A nanobody against the transcriptional regulator SarZ

The surface covered by this nanobody was a largely hydrophobic patch of helices, edged by polar side chains and a short loop. It belonged to the HTH-type transcriptional regulator SarZ from Candidatus Firestonebacteria. Every structure and binding effect described here was computed, and none was measured.

Target sequence: MFSAPDFGLLVVIANYICYNNRMKRKAGGIIIELLPSVVRDIYSNMRSLAQPELTVFQFRILSRLFVCSRTNNELALWAGINKATMSRALTTLQKQGLIEKKTDKTDRRGNFVSLTTTGKKKYKAIKIVVGNIISEKIEKIDTKKQKQLLKGLEVLKEVFNK

Starting nanobody: QVQLQESGGGLVQAGGSLRLSCAASGRGVSTYIFGWFRQAPGKEREFVAAIIWLLDKTYDADSVKGRFAISRDNAKNTVYLQMNSLKPEDTAVYYCAASRSPRGLYSPEGYKYWGQGTQVTVSS

A model of the two together, with the target as the first chain:
């Protein structure tokens, strides 16, 4: 099972698919062809809804923290950026009241970052509105195809979750 | 499904103020986007303002920016349009509208649910 590809790898894979028509018909080929456009559409909608208050990157930080608290170092590693850049993004989110930083009183090696109640509500609100945009596209197709799509997505979820 | 009922229209002199209300009923009112549109005699409906309820994010037409403000009240499931510094060209029937998606939020075609409208008349 492959992890999510970086942008350079996506370009190489996309070019390969253009040369192999038969690969477009298989599920793996369809996923590779479709997924970048779906992700791009999602991020475009997030940007439109979140700006000027939040960048897409800042929203992704909220999404990561929605699961659990994390240190600055963990967030920086996850994002593939240095600690100083992550710290500046977190300071902006803190000023907006969306996250809080807590120093572990027994461990001084790092700050733990978590969502505030306001941050959780903001994340959920954006997720719901973006989800509705995506669902509206799905609702345009007939009901049989909607059911087929849902079943296919559930199977896909099983494949990548184990 | 959401149902919308406007109120608060009337006759007002130029320079005056008026507050329109749009009472929303149904399930999941907070998951909707609400818009105000207006239609003057002989003209098409035009966008006035919109709010994404969950985000408290507002949008205003350039023609009303700084004069009108859209807002909502969670407890009353009501959207408001505060109209200040009214001009005769603001005379129109004002409509409240709702959609589940912000796609097309500036145009009437983006909204599925509509109120009956309330008349606002601004005399000079």
């Amino acid at each position: 099972m492959f992890s999510a590809p970086d942008f350079g790898l996506l370009v190489v894979i996309a070019n390969y698919i253009c040369y192999n028509n038969r690969m477009k018909r298989k599920a793996g080929g369809i996923i590779i062809e479709l997924l970048p456009s779906v992700v791009r559409d999602i991020y475009s909608n997030m940007r439109s809804l979140a700006q000027p208050e939040l960048t897409v990157f800042q929203f992704r930080i909220l999404s990561r923290l929605f699961v659990c608290s994390r240190t600055n170092n963990e967030l920086a590693l996850w994002a593939g950026i240095n600690k100083a850049t992550m710290s500046r993004a977190l300071t902006t989110l803190q000023k907006q009241g969306l996250i809080e930083k807590k120093t572990d009183k027994t461990d001084r090696r790092g700050n733990f970052v978590s969502l505030t109640t306001t941050g959780k509500k903001k994340y959920k609100a954006i997720k719901i509105v973006v989800g509705n945009i995506i669902s509206e596209k799905i609702e345009k197709i007939d009901t049989k195809k909607q059911k087929q799509l849902l079943k296919g997505l559930e199977v896909l979820k099983e494949v990548f979750n184990k | 499904q959401v149902q919308l009922q406007e109120s608060g229209g009337g006759l007002v002199q130029a320079g005056g103020s008026l507050r329109l209300s749009c009472a929303a009923s149904g399930r999941g009112v907070s998951t909707y986007i609400f818009g105000w549109f207006r239609q003057a005699p002989g003209k098409e409906r035009e966008f006035v303002a919109a709010i994404i309820w969950l985000l408290d994010k507002t949008y205003d037409a350039d023609s009303v920016k700084g004069r009108f403000a859209i807002s909502r009240d969670n407890a009353k499931n009501t959207v408001y349009l505060q109209m200040n510094s009214l001009k005769p060209e603001d005379t129109a029937v004002y409509y409240c509208a709702a959609s589940r998606s912000p796609r097309g939020l500036y145009s009437p075609e983006g909204y599925k649910y509509w109120g009956q409208g309330t008349q606002v008349t601004v005399s000079s």

Residues are numbered sequentially along each chain, without an antibody scheme. At the start, the binder's CDR2 laid Leu54 and Leu55 against target Leu49, Ala125, Ile126 and Ile128, while its Lys57 hydrogen-bonded to the backbone of target Gln51. In CDR3, Pro102 rested on target Val129 and Ile133, and Arg100 and Ser101 engaged target Asn132, Glu136 and Glu139. Each variant was compared with the working design, the best one up to that point.

1. Mutating Ser101 to Arg and Pro102 to Val made predicted affinity far lower. The serine had hydrogen-bonded to target Glu136, and the proline had sat on hydrophobic side chains. The variant could not be placed reliably, perhaps because losing the proline ring loosened CDR3.

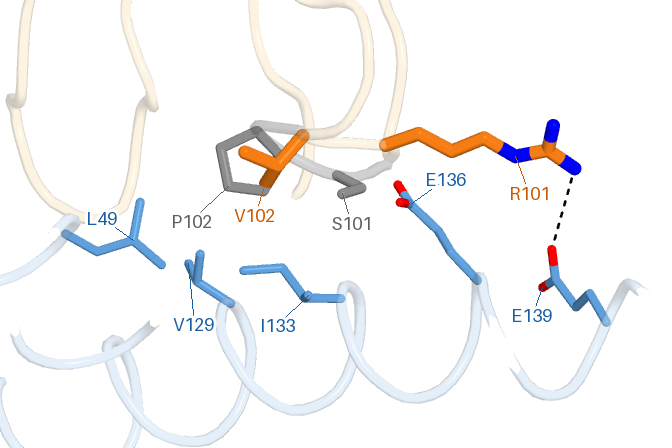
Binder Ser101 to Arg and Pro102 to Val near target Val129, Ile133 and Glu136, with old side chains gray, new ones orange and target residues blue. Dashes in these pictures mark polar contacts in a single prediction; some don't hold up in repeat predictions, and the text doesn't count them.

2. With Leu54 to Phe, Arg100 to Glu, Ser101 to Asp and Arg103 to Lys, the nanobody was predicted to bind much worse. No dependable complex emerged. Arg100 had formed a salt bridge with target Glu139, so acids at binder positions 100 and 101 may have been repelled by that glutamate and by target Glu136.

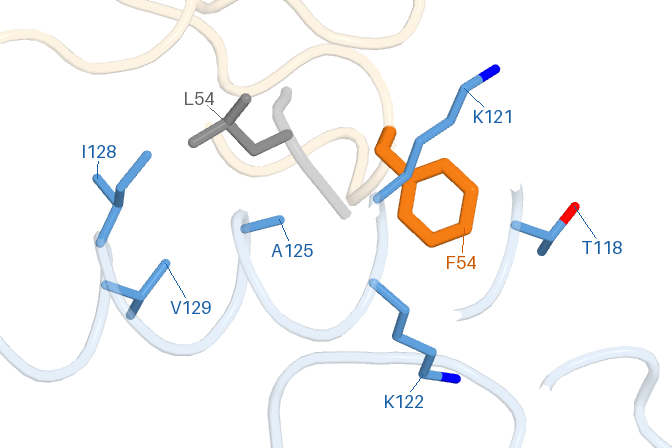
Binder Leu54 to Phe beside target Ala125, Ile128 and Val129.

3. Gly28 to Asp and Arg103 to Thr gave higher predicted affinity, and both entered the working design. Position 28, in CDR1, had no lasting contact before or after. Arg103 had grazed target Glu136 and Lys137, whereas the threonine grazed target Ile133 and Glu136. Such light contacts did not explain the gain.

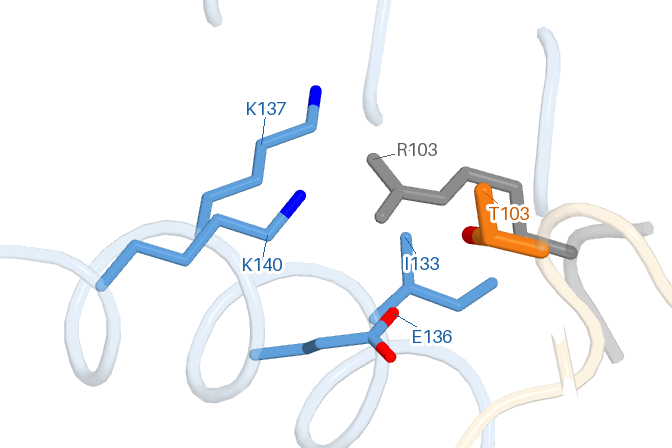
Binder Arg103 to Thr near target Ile133, Glu136 and Lys137.

4. The variant with Arg100 to Pro and Ser101 to Asn was predicted to bind worse. Proline preserved the backbone hydrogen bond to target Asn132. Asparagine kept the bond to target Glu136 and added packing against target Asn132 and Ile133. The contacts offered no clear reason for the loss.

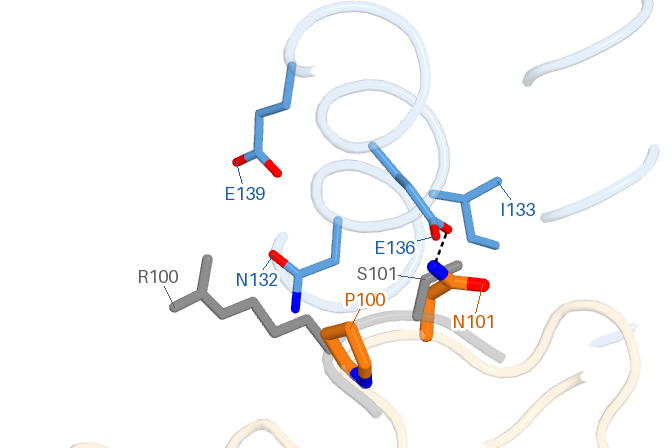
Binder Arg100 to Pro and Ser101 to Asn with target Asn132, Ile133 and Glu136.

5. Predicted affinity fell sharply with Leu54 to Lys, Tyr59 to Lys, Ser99 to Trp and Arg100 to Gly. The binding position became uncertain. Tyr59 and Ser99 had made little or no contact, but Leu54 had covered target Ala125 and Ile128, a nonpolar spot likely to suit lysine poorly.

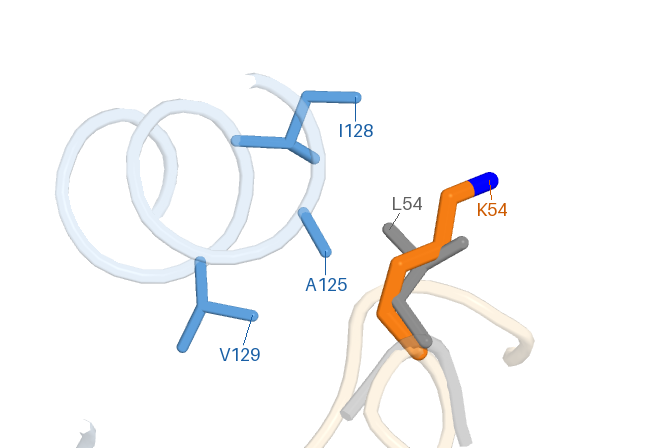
Binder Leu54 to Lys by target Ala125, Ile128 and Val129.

6. Next came Thr31 to Leu, Ile52 to Glu, Tyr59 to Trp and Ser101 to Thr, and predicted binding was far worse. The modelled complex was unreliable. Binder Ile52 had leaned on target Val129, and burying a carboxylate there could have been costly, though the other mutations may have contributed.

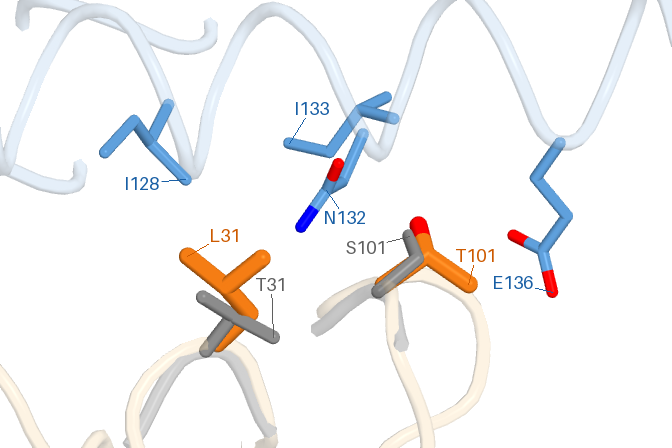
Binder Thr31 to Leu and Ser101 to Thr near target Asn132 and Glu136, with the variant laid onto the earlier design's pose.

7. Combining Ile52 to Val, Leu54 to Pro, Leu55 to Val and Pro102 to Gln lowered predicted affinity greatly. No convincing placement remained. All the original residues had touched the hydrophobic patch, and shorter or more polar replacements probably covered it less well.

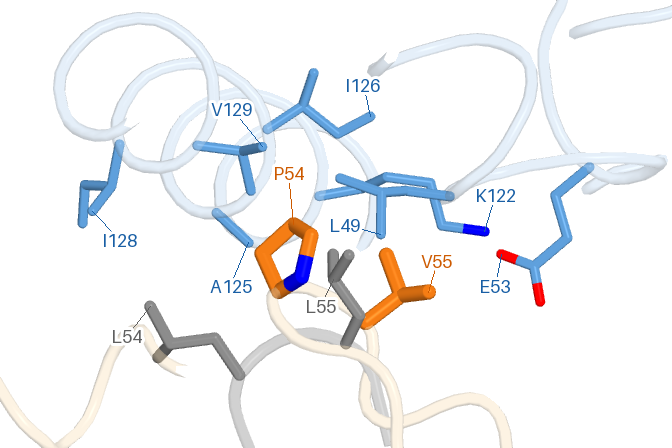
Binder Leu54 to Pro and Leu55 to Val among target Leu49, Ala125, Ile126 and Ile128.

8. Leu54 to Tyr with Ser101 to Asn was predicted to bind much worse. The leucine had lain on target Ala125 and Ile128, but this variant found no trustworthy position. Since Asn101 had allowed a defined complex in variant 4, the bulky tyrosine was the likelier cause.

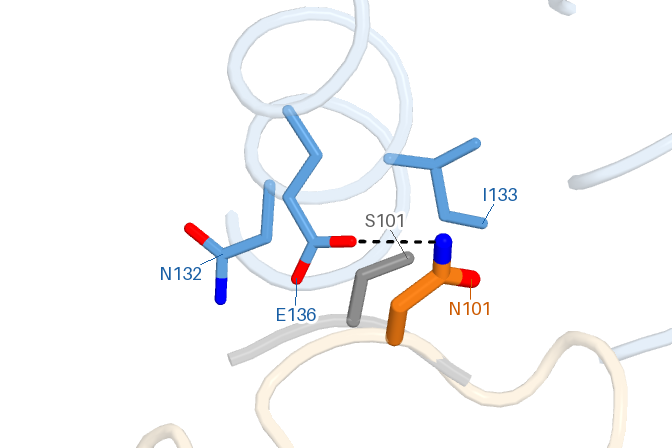
Binder Ser101 to Asn beside target Asn132, Ile133 and Glu136.

9. For Pro102 to Met and Thr103 to Asn, predicted affinity was far lower. Methionine still met target Ile133 but exchanged target Val129 for Leu49, which binder Lys57 stopped packing against. Asn103 only brushed target Glu136. Proline's compact ring may have fitted better than a long, flexible chain.

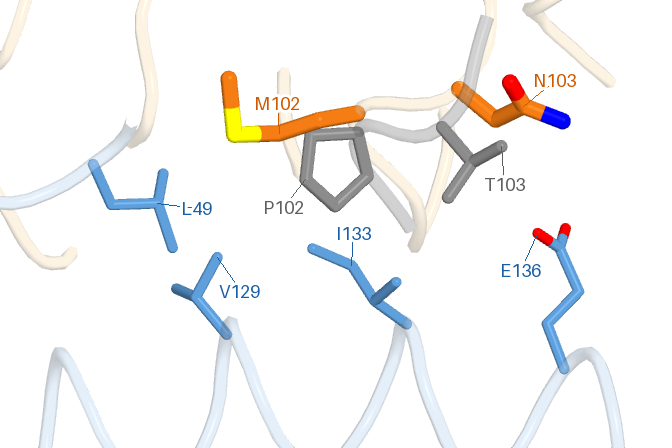
Binder Pro102 to Met and Thr103 to Asn with target Leu49, Val129, Ile133 and Glu136.

10. Thr31 to Leu and Pro102 to Ile left the nanobody predicted to bind far worse. Position 31 went from skimming target Asn132 to a backbone hydrogen bond with it. Isoleucine, like methionine, left target Val129 for Leu49, again suggesting that hydrophobicity alone could not replace proline's shape.

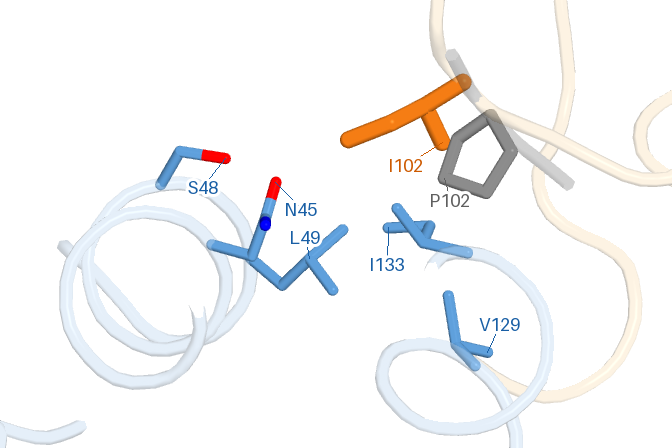
Binder Pro102 to Ile near target Leu49, Val129 and Ile133.

11. With Ile33 to Thr, Phe34 to Tyr, Arg100 to Lys and Tyr106 to Arg, predicted affinity was higher, and all four joined the working design. Lys100 kept the backbone hydrogen bond to target Asn132 and also packed against it. The other three positions stayed off the target. Elsewhere, binder Thr31 gained a backbone hydrogen bond to target Asn132, and binder Leu54 reached target Val129. The loops may have settled more closely, but no single mutation could be credited.

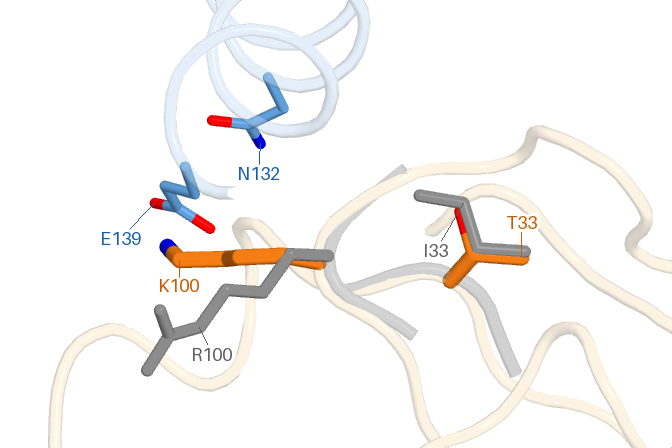
Binder Arg100 to Lys and Ile33 to Thr, shown with target Asn132 and Glu139.

12. Lys57 to Leu, Lys100 to Arg, Ser101 to Arg and Thr103 to Ile produced much lower predicted affinity. Both arginines formed salt bridges with target Glu139, while position 103 stayed marginal. However, hydrogen bonds disappeared between binder 57 and target Gln51, binder 101 and target Glu136, and binder Thr31 and target Asn132. Binder Leu55 also left target Leu49. The new charge pairs apparently could not compensate.

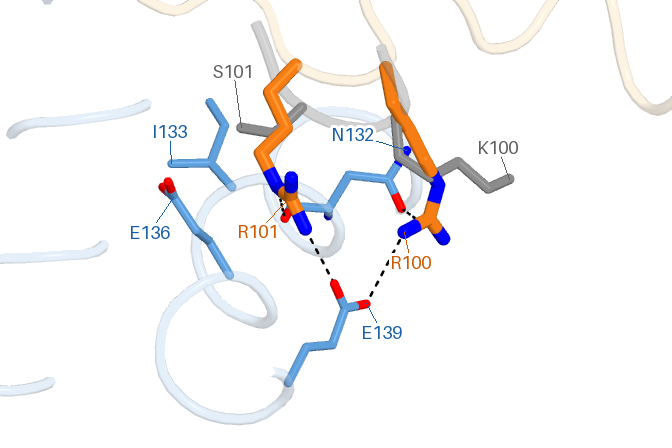
Binder Lys100 to Arg and Ser101 to Arg facing target Asn132, Glu136 and Glu139.

13. A variant carrying Thr31 to Ile, Ile52 to Leu, Ser101 to Thr and Thr103 to Arg was predicted to bind far worse. Arg103 gained packing against target Ile133, but positions 31 and 101 lost their hydrogen bonds to target Asn132 and Glu136. Binder Leu52 only grazed target Val129, and binder Leu54 withdrew from it. Even similar side chains seemed able to disturb the fit.

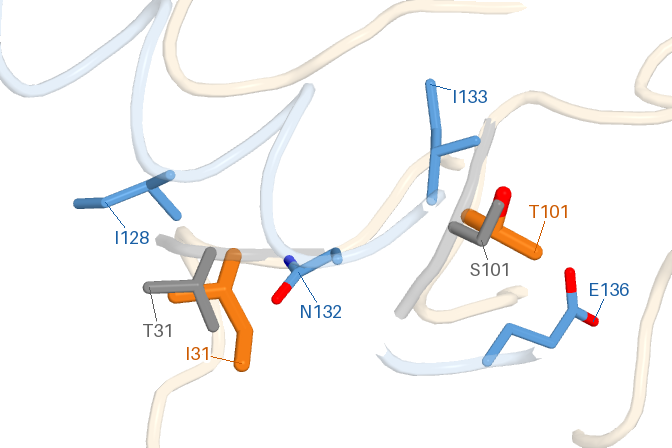
Binder Thr31 to Ile and Ser101 to Thr near target Ile128, Asn132 and Glu136.

14. After Leu55 to Ile and Pro102 to Lys, predicted affinity dropped steeply. The complex was no longer well defined. Leu55 had nestled among target Leu49, Ala125, Ile126 and Val129, where different branching might fit badly, and lysine brought charge to proline's nonpolar site.

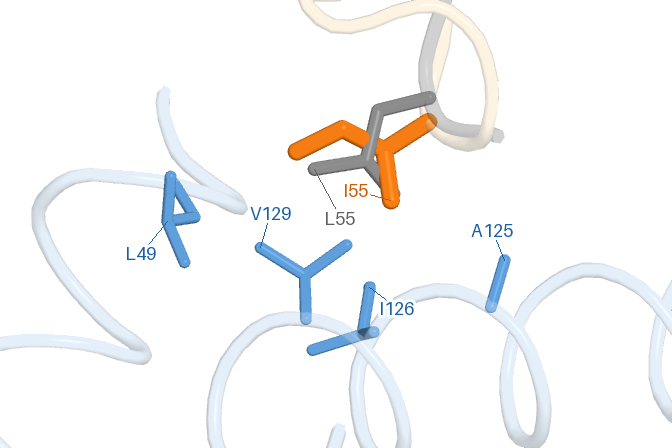
Binder Leu55 to Ile amid target Leu49, Ala125, Ile126 and Val129.

15. Ser30 to Glu, Ser99 to Val, Thr103 to Ser and Gly104 to Tyr left predicted affinity essentially unchanged, and were not kept. Ser103 turned a glancing contact with target Glu136 into a hydrogen bond, Tyr104 brushed the same residue, and the others stayed clear. An exposed hydrogen bond competes with water and may have added little.

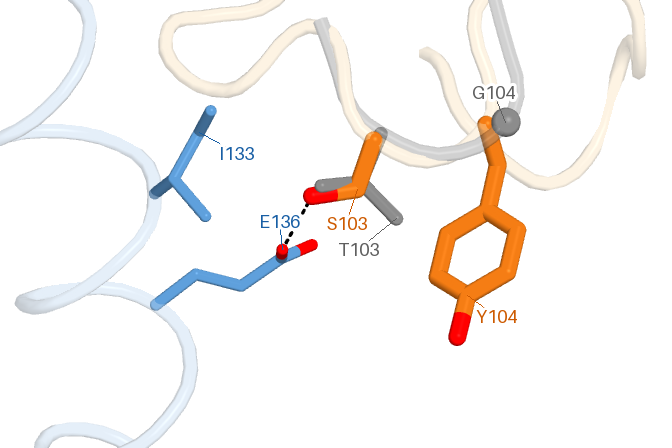
Binder Thr103 to Ser and Gly104 to Tyr by target Ile133 and Glu136.

16. With Ile52 to Leu, Leu54 to Lys, Leu55 to Tyr and Ser101 to Trp, predicted binding was much worse. No credible arrangement was found. Charge and bulk had replaced the leucines around target Ala125, and tryptophan had replaced the small partner of target Glu136; either could have spoiled the fit.

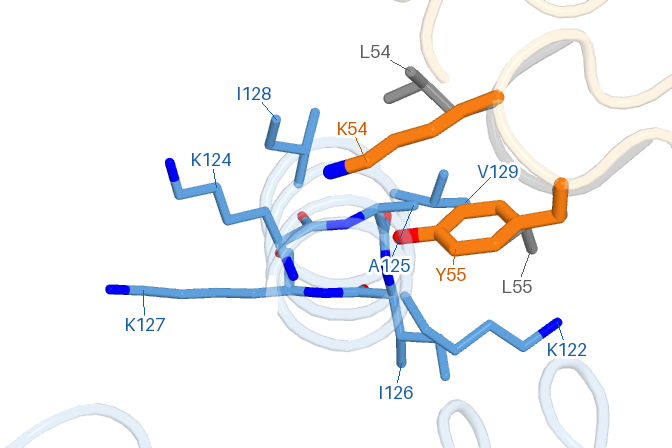
Binder Leu54 to Lys and Leu55 to Tyr near target Ala125, Ile126 and Val129, with the variant laid onto the earlier design's pose.

The best design overall was variant 11, carrying Gly28 to Asp, Ile33 to Thr, Phe34 to Tyr, Arg100 to Lys, Arg103 to Thr and Tyr106 to Arg. It was predicted to bind far better than the starting nanobody, with moderate confidence in its modelled interface.

Final nanobody: QVQLQESGGGLVQAGGSLRLSCAASGRDVSTYTYGWFRQAPGKEREFVAAIIWLLDKTYDADSVKGRFAISRDNAKNTVYLQMNSLKPEDTAVYYCAASKSPTGLRSPEGYKYWGQGTQVTVSS

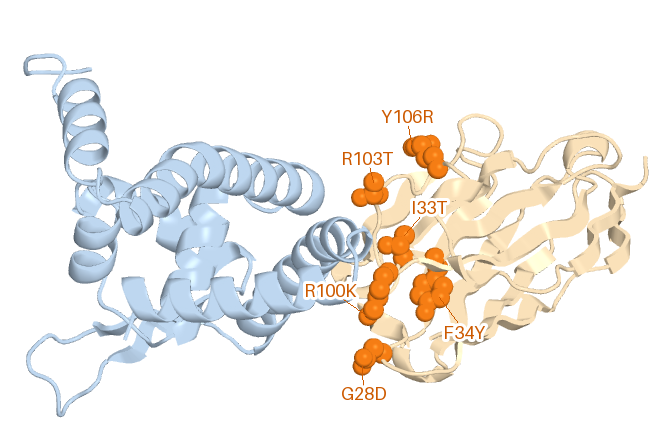
The whole final complex, with the target pale blue, the binder pale orange and side chains differing from the start as orange spheres.

For this target, the predictions favored a closely fitted aliphatic core: binder Ile52, Leu54 and Leu55 over the patch around target Ala125 and Val129, with binder Pro102 against target Val129 and Ile133. Around it, they favored hydrogen bonds from binder Lys57 to the target Gln51 backbone, from the backbones of binder Thr31 and Lys100 to target Asn132, and from a small Ser101 to target Glu136. They disfavored charge, aromatic bulk or altered branching in the core, any tested replacement of Ser101 or Pro102, and acids facing the target's glutamates. Because mutations always came in groups, these preferences remained inferences, but both predicted gains came from leaving the core intact and changing residues at its rim or away from the target.